The target is an Apea-like HEPN domain-containing protein from Pseudomonadota.

Target sequence: MVFPHVPLPEQLTYEFLGTFARCEYALKCSGFAKGGQKSVEADWDKFAIDIAWHFSRVKAEDFKECVEYLLREPPRKQVLRDGHIEWQESAPDANLPRSQQTLLMVRRVRNNLFHGAKVWSPERSADRDRDVRLVSSALIVIKGCVALREGVQDAFRFGIF

Starting binder sequence: DDDSSSLSRESAIMLVNITIQFLNATAENGVDDEKEFKKYRKRFFALLKALHFNLSKEQLESLADIMEEFFKSGGGEIDEDLMKRLRKLLGLDQ

Predicted complex (target, then binder):
């Protein structure tokens, strides 16, 4: 019998940030790039549109559950208004393909690791379970999306970055 | 002695990428106030410590300077010169 490994917030955070970075590298190497003369960025929106058909047909229950969670209970933004912190609802544009809405929320989870007060904190907070679920859901979604495009998956698995 | 200066190549690559992600997130969120940027940078260093990156005090100060230069330049694109400086600071001079 194998007991599920429940990652520590540090290990989960390290894996998510590493996976996110590796996906961006893979996108840039696989034709999902945009940018200017001196810089190249991953084109997440182009990638999301490209995989939309396959995204909607993924059968794995854990993937579907994570997508539903990110869309139904999306990460909030922390904003500064009149010298105090507020949490703002920021749902994705419902007119976008679900793949694009979902990957926008994954990027929000990444940004909130740096600009939110949760998950990376050395001390437990009342919101830790919510933050863990957001990060773990985003991680499962990224890995599932990468697998939907062969060139991206190859660069993700075998690329040097 | 400098026991925190010995990053493995894999750890150094990860640290460069996480730093780039922080800078990108800062630009995407429209952080344009220096006081707010320094607050987030301090939290970023706490994150690095929580992830067990072993940086010397000198490395952290140099990293902080590079990040502040990026912010003061307008925080636009992560260009090749910034990448070279980060890689060199962290022992990735190829």
């Amino acid at each position: 019998m194998v007991f599920p490994h429940v990652p520590l917030p540090e290990q989960l955070t390290y894996e998510f940030l590493g996976t996110f970075a590796r996906c961006e590298y893979a996108l840039k190497c696989s034709g999902f790039a945009k940018g200017g003369q001196k810089s190249v960025e991953a084109d997440w929106d182009k990638f999301a549109i490209d995989i939309a058909w396959h995204f909607s047909r993924v059968k794995a229950e854990d993937f579907k559950e994570c997508v539903e969670y990110l869309l139904r209970e999306p990460p909030r933004k922390q904003v500064l208004r009149d010298g105090h912190i507020e949490w703002q609802e920021s749902a994705p544009d419902a007119n976008l393909p679900r793949s694009q809405q979902t990957l926008l929320m994954v990027r929000r989870v990444r940004n909130n690791l740096f600009h939110g007060a949760k998950v990376w904190s050395p001390e437990r907070s009342a919101d830790r379970d919510r933050d863990v679920r957001l990060v773990s859901s985003a991680l499962i979604v990224i890995k599932g999306c990468v697998a939907l495009r062969e060139g991206v998956q190859d660069a993700f698995r075998f690329g040097i970055f | 002695d400098d026991d925190s200066s010995s990053l493995s190549r894999e750890s150094a690559i990860m640290l460069v990428n996480i730093t780039i992600q922080f800078l990108n997130a800062t630009a995407e969120n429209g952080v344009d106030d220096e006081k707010e940027f320094k607050k987030y940078r301090k939290r970023f260093f706490a994150l690095l410590k929580a992830l067990h990156f072993n940086l010397s005090k000198e490395q952290l100060e140099s990293l902080a300077d590079i990040m502040e230069e990026f912010f003061k330049s307008g925080g636009g694109e992560i260009d090749e010169d910034l990448m070279k400086r980060l890689r060199k600071l962290l022992g990735l001079d190829q």

All structures here are computed, so every effect on binding is a prediction rather than a measurement.

## Positions 22 and 26

Q: Would moving to Phe22Ile/Thr26Ile improve our hit against the target?

A: No, it is a large predicted setback, with no reliable placement for the binder. In the starting design's first helix, Phe22 rests against the target's Phe114 and Thr26 hydrogen-bonds to the target's His115. Isoleucine offers neither a ring nor a hydroxyl, and either loss could matter.

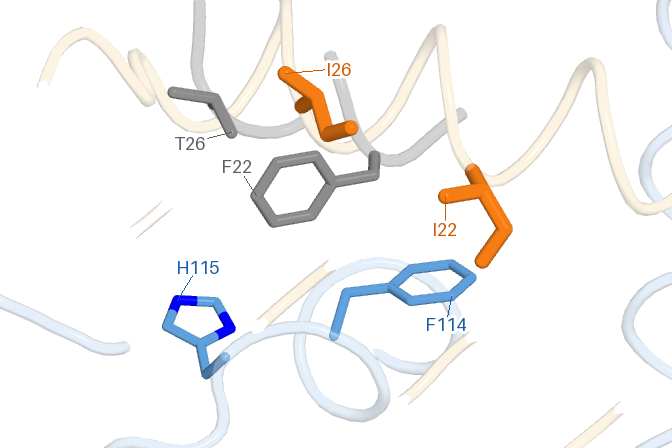
Phe22Ile/Thr26Ile beside target Phe114 and His115, with old side chains gray, new ones orange and target residues blue. Dashes in these pictures mark polar contacts in a single prediction; the discussion ignores those that don't recur across predictions.

## Positions 40 and 51

Q: Could Tyr40Asn/Leu51Glu weaken the interaction?

A: Yes, it likely weakens it greatly, and the binding position becomes uncertain. On the binder's second helix, Tyr40 meets target His115, while Leu51 touches target Glu10, Thr13 and Tyr14. Asparagine offers less surface, and glutamate may be repelled by Glu10.

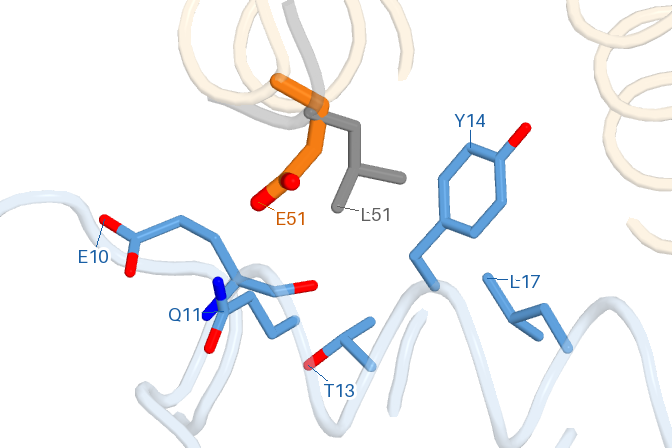
Leu51Glu, overlaid on the earlier pose, near target Glu10, Thr13 and Tyr14.

## Positions 14 and 43

Q: Does Met14Arg/Arg43Asp do anything to binding?

A: Yes, it is predicted to weaken it. Binder Met14 touches the target's Tyr14 and Gly18, but arginine keeps only Tyr14. Aspartate, much shorter than Arg43, loses the hydrogen bond to the target's Gly116 backbone and the contact with Ala117.

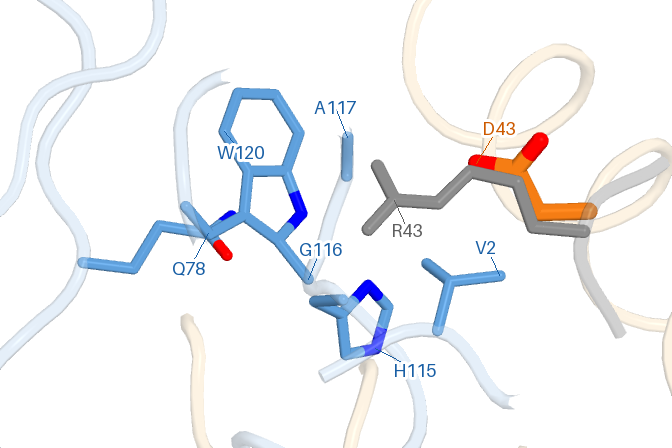
Arg43Asp near target Gly116 and Ala117.

## Positions 13 and 53

Q: Would Ile13Phe/Phe53Asn improve on the current lead?

A: No, we expect a major setback, with no dependable docking. Binder Ile13 lies against target Phe161, and binder Phe53, in a loop, against target Tyr14. A ring may crowd the first site, while asparagine removes an aromatic partner from the second.

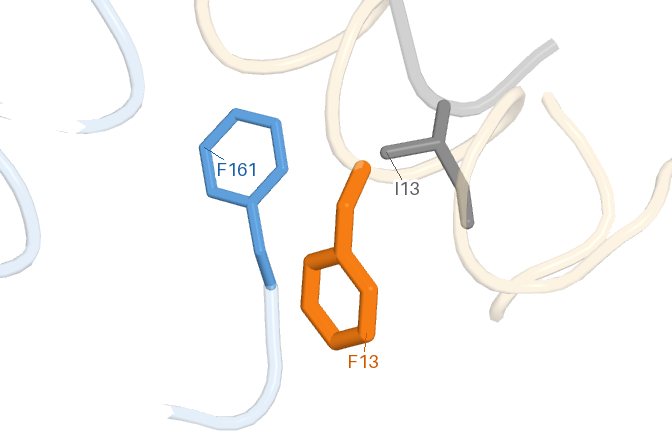
Ile13Phe beside target Phe161.

## Positions 21 and 47

Q: Could Gln21Asp/Leu47Tyr loosen the binder's hold?

A: Yes, probably by a lot, and the model cannot settle the binder. Gln21 hydrogen-bonds to the target's Arg110 and Leu17 backbone and touches its Phe20 and Phe114, while binder Leu47 meets target Phe114 and Trp120. Charge or extra bulk may fit poorly among these rings.

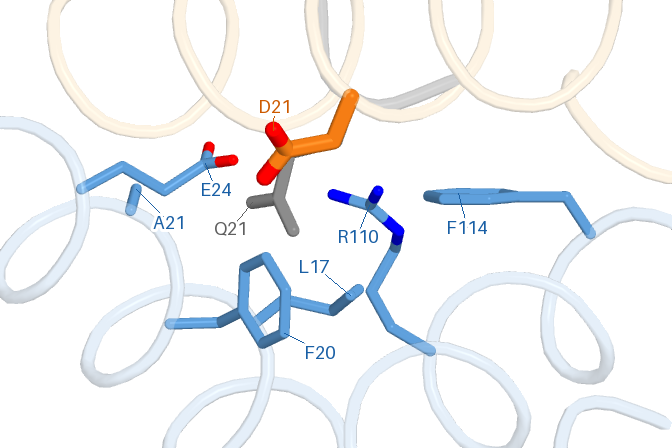
Gln21Asp, overlaid on the earlier pose, among target Leu17, Phe20, Arg110 and Phe114.

## Positions 21 and 43

Q: Does Gln21Ser/Arg43Asn affect binding at all?

A: Not really, it is predicted to be neutral. Ser21 gives up the target's Leu17 and Phe20, but keeps Phe114 and hydrogen-bonds to Glu24 and Arg110. Binder Asn43 trades target Gly116 and Ala117 for Phe3. Gains and losses may cancel.

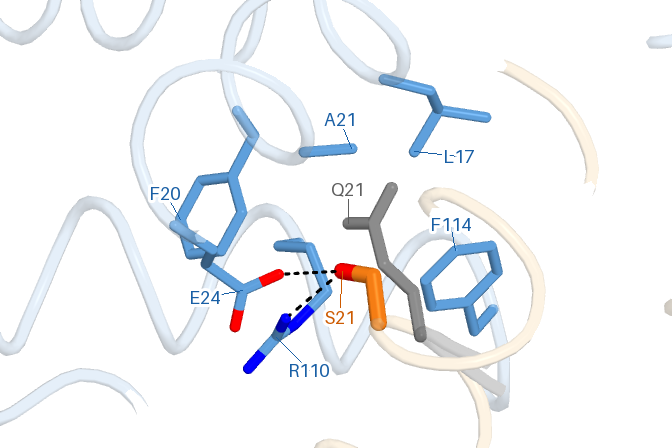
Gln21Ser near target Glu24, Arg110 and Phe114.

## Positions 21 and 79

Q: Would switching to Gln21Leu/Asp79Asn improve our hit?

A: No, the prediction is a lateral change. Leucine forfeits glutamine's hydrogen bonds but nestles among the target's Leu17, Phe20, Ala21, Glu24, Arg110 and Phe114, so nonpolar contact may compensate. Binder loop residue 79 loses only a faint brush with target Lys38.

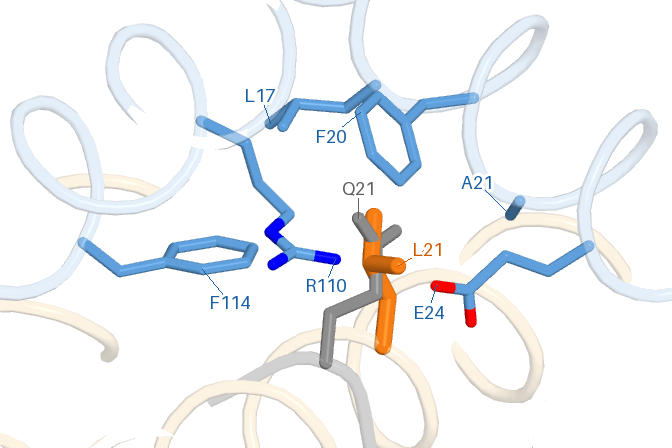
Gln21Leu among target Leu17, Phe20, Ala21, Glu24, Arg110 and Phe114.

## Positions 22 and 29

Q: Could Phe22Arg/Asn29Asp weaken the interaction?

A: Yes, it likely weakens it severely, leaving no trustworthy pose. Arginine puts a charge where the binder's ring meets target Phe114. That seems the likelier cause, since binder Asn29 only grazes target Asn111 and His115, but the swaps are not separated.

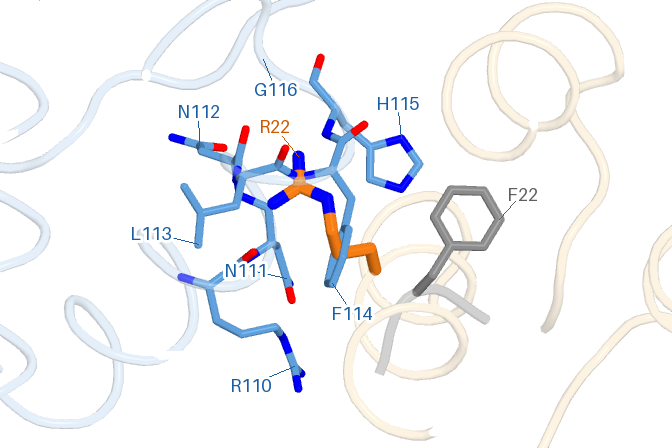
Phe22Arg, overlaid on the earlier pose, near target Phe114 and His115.

## Positions 22 and 77

Q: Does Phe22Tyr/Glu77Asn do anything to binding?

A: Yes, predicted binding falls sharply, and the placement is unreliable. Tyrosine keeps the ring but adds a hydroxyl that may not fit beside target Phe114. Shortening the binder's loop residue Glu77 could also break its hydrogen bond to target Ser39.

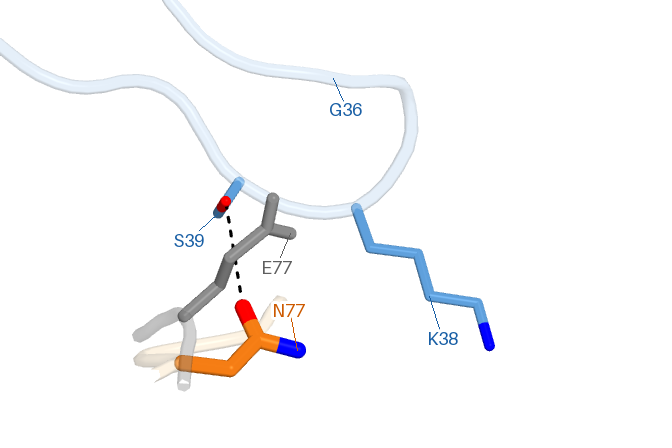
Glu77Asn near target Lys38 and Ser39.

## Positions 14 and 53

Q: Would Met14Tyr/Phe53Tyr make a better lead?

A: No, it is a steep predicted setback, with no convincing docking. Both original binder residues touch the target's Tyr14, and Met14 also meets its Gly18. A rigid ring may fit that spot less well than flexible methionine, though the other swap could contribute.

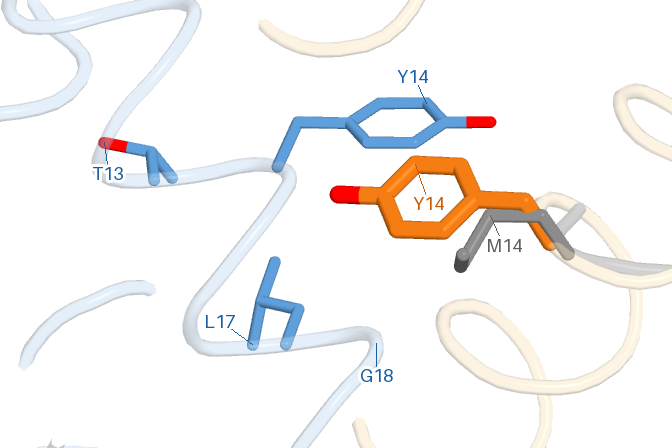
Met14Tyr, overlaid on the earlier pose, near target Tyr14 and Gly18.

## Positions 17 and 21

Q: Could Asn17Met/Gln21Ser weaken the interaction?

A: Unlikely; it should strengthen it, and this variant becomes the current lead. Binder Asn17 touches target Ala21 and Phe161, whereas the longer, nonpolar methionine reaches Arg22, Tyr25 and Phe161. Binder Ser21 again hydrogen-bonds to target Glu24 and Arg110. Serine's earlier neutral pairing hints that methionine helps, but neither swap is tested alone.

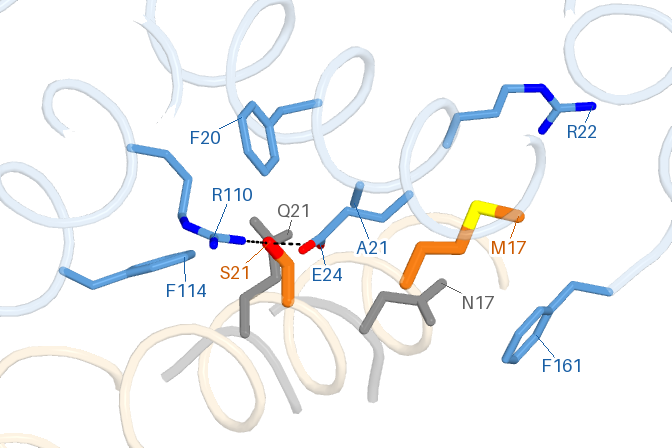
Gln21Ser and Asn17Met near target Arg22, Glu24, Arg110 and Phe161.

## Positions 47 and 80

Q: Does Leu47Gln/Glu80Ala affect binding at all?

A: Yes, it is predicted to weaken it greatly, leaving the pose in doubt. Binder Glu80 has no lasting target contact, so suspicion falls on putting a polar amide where Leu47 meets target Phe114.

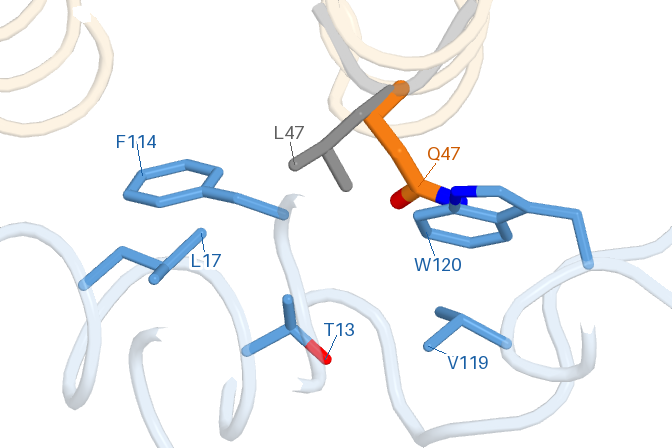
Leu47Gln, overlaid on the earlier pose, near target Phe114 and Trp120.

## Positions 25 and 43

Q: Would Ala25Val/Arg43Asp improve on the current lead?

A: No, we expect a lateral change. Binder Ala25 touches target Arg110, Asn111 and Phe114, and the bulkier valine adds nothing and loses Asn111. Binder residue 43 goes from resting on target Ala117 to skimming it and Phe114, so arginine seems dispensable in this lead.

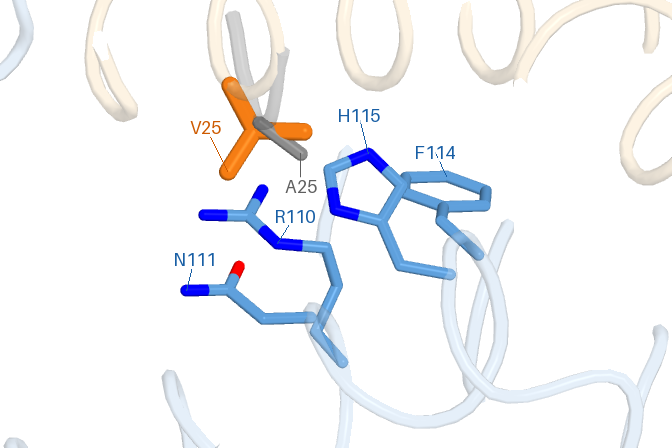
Ala25Val near target Arg110, Asn111 and Phe114.

## Positions 29 and 43

Q: Could Asn29Asp/Arg43Asn loosen the binder's hold?

A: Unlikely; it should tighten it, and both swaps join the current lead. Where binder Asn29 only grazes target Asn111 and His115, aspartate, a strong acceptor, hydrogen-bonds to both. Binder Asn43 leaves target Ala117 to lie against His115 and hydrogen-bond to its backbone. The pair may help by gripping that histidine together.

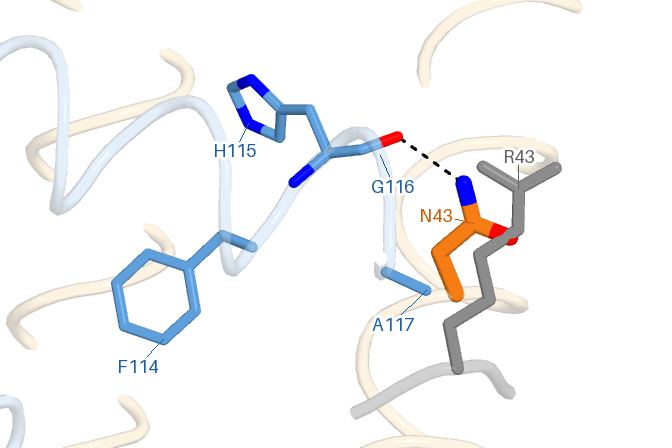
Arg43Asn near target His115 and Ala117.

## Positions 22 and 53

Q: Does Phe22Ile/Phe53Met do anything to binding?

A: Yes, modelled binding drops steeply. Binder Ile22 keeps target Phe114 but loses His115, and binder Thr26 loses its hydrogen bond to that histidine. Met53 still touches target Tyr14. Both sites may prefer a flat ring.

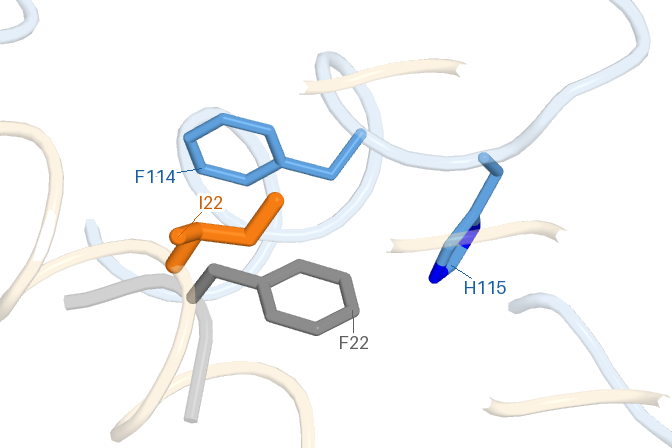
Phe22Ile beside target Phe114 and His115.

## Positions 53 and 77

Q: Would switching to Phe53Glu/Glu77Lys improve our hit?

A: No, it is a large predicted setback. Binder Glu53 loses target Tyr14, which plausibly prefers a nonpolar partner. Binder residue 77 trades a slight touch on target Ser39 for contact with Lys38, bringing like charges together.

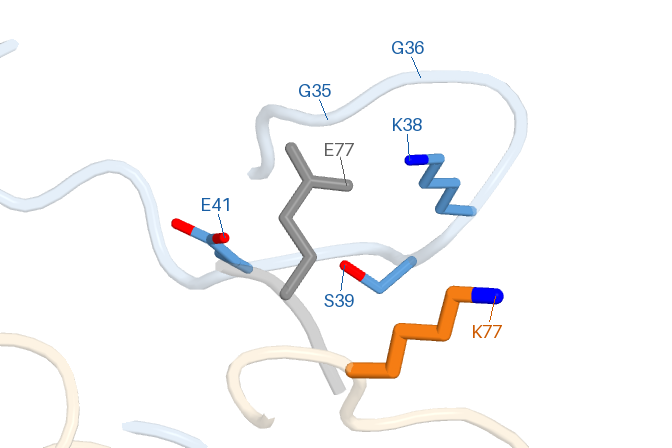
Glu77Lys near target Lys38 and Ser39.

## Positions 39 and 53

Q: Could Lys39Arg/Phe53Tyr weaken the interaction?

A: Yes, it likely does. Binder Tyr53 keeps target Tyr14 and even adds a hydrogen bond to it. However, the swap at 39 loses target Ile85, as does neighboring binder Tyr40, and binder Asn43 loses its bond to target His115. Those losses may outweigh the gain.

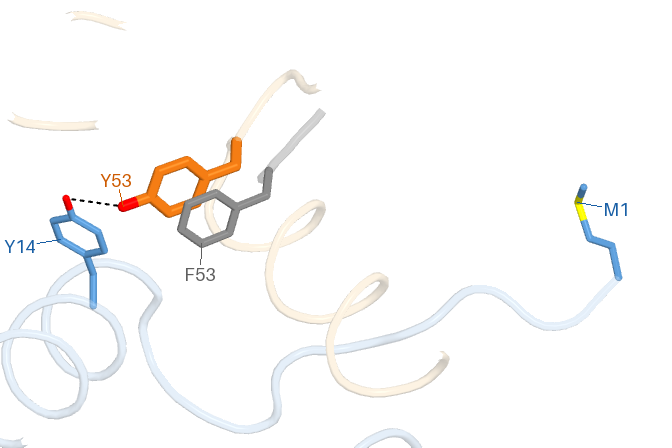
Phe53Tyr near target Met1 and Tyr14.

## Positions 17 and 51

Q: Does Met17Phe/Leu51Tyr affect binding at all?

A: Yes, it is predicted to weaken it substantially. Binder Phe17 keeps methionine's partners and adds target Tyr25, while Tyr51 extends beyond target Thr13 to Glu10 and Tyr14. These gains do not explain the drop, although binder Phe22 loses target His115 and binder Tyr40 loses target Ile85.

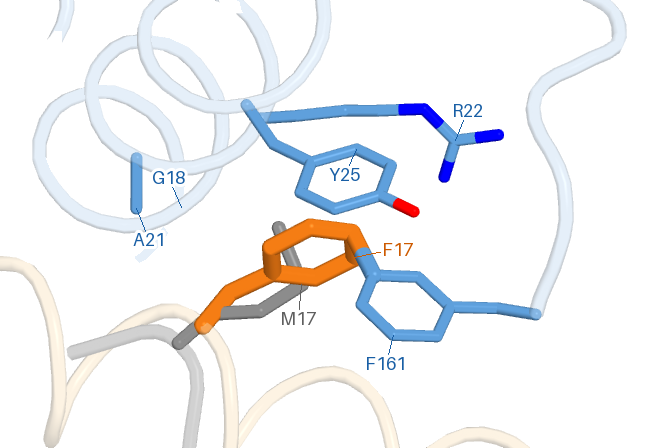
Met17Phe near target Ala21, Arg22, Tyr25 and Phe161.

## What this target wants

The best design carries Asn17Met/Gln21Ser/Asn29Asp/Arg43Asn. It has a confidently modelled interface and is predicted to bind far better than the start.

Final sequence: DDDSSSLSRESAIMLVMITISFLNATAEDGVDDEKEFKKYRKNFFALLKALHFNLSKEQLESLADIMEEFFKSGGGEIDEDLMKRLRKLLGLDQ

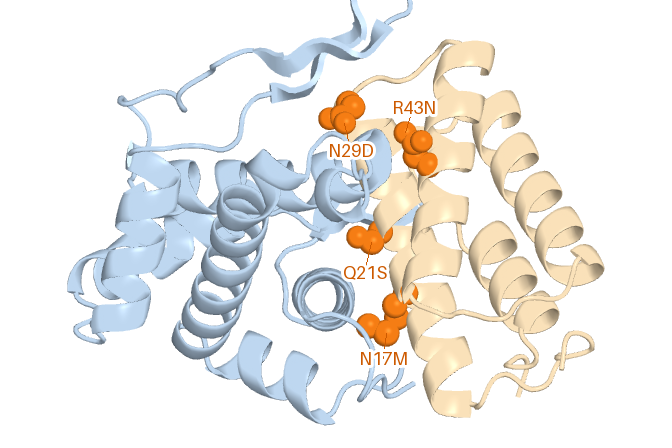
The final complex, with the target pale blue, the binder pale orange and changed side chains as orange spheres.

The predictions favor a nonpolar cluster around the target's Phe114, built from binder Ile18, Phe22, Ala25, Phe44 and Leu47. They also favor binder Met14 and Phe53 against target Tyr14, and binder Ile13 and Met17 against target Phe161.

Short polar side chains complete the interface. Binder Ser21 hydrogen-bonds to target Glu24 and Arg110, while binder Thr26, Asp29 and Asn43 all bond to target His115. Binder Glu28 forms salt bridges with target Arg107 and Arg110.

Because swaps come in pairs, individual blame is uncertain. Still, the predictions argue against replacing the binder's Phe22, Leu47, Leu51 or Phe53, or introducing rings at its positions 13, 14 and 17, even when a larger side chain touches more of the target.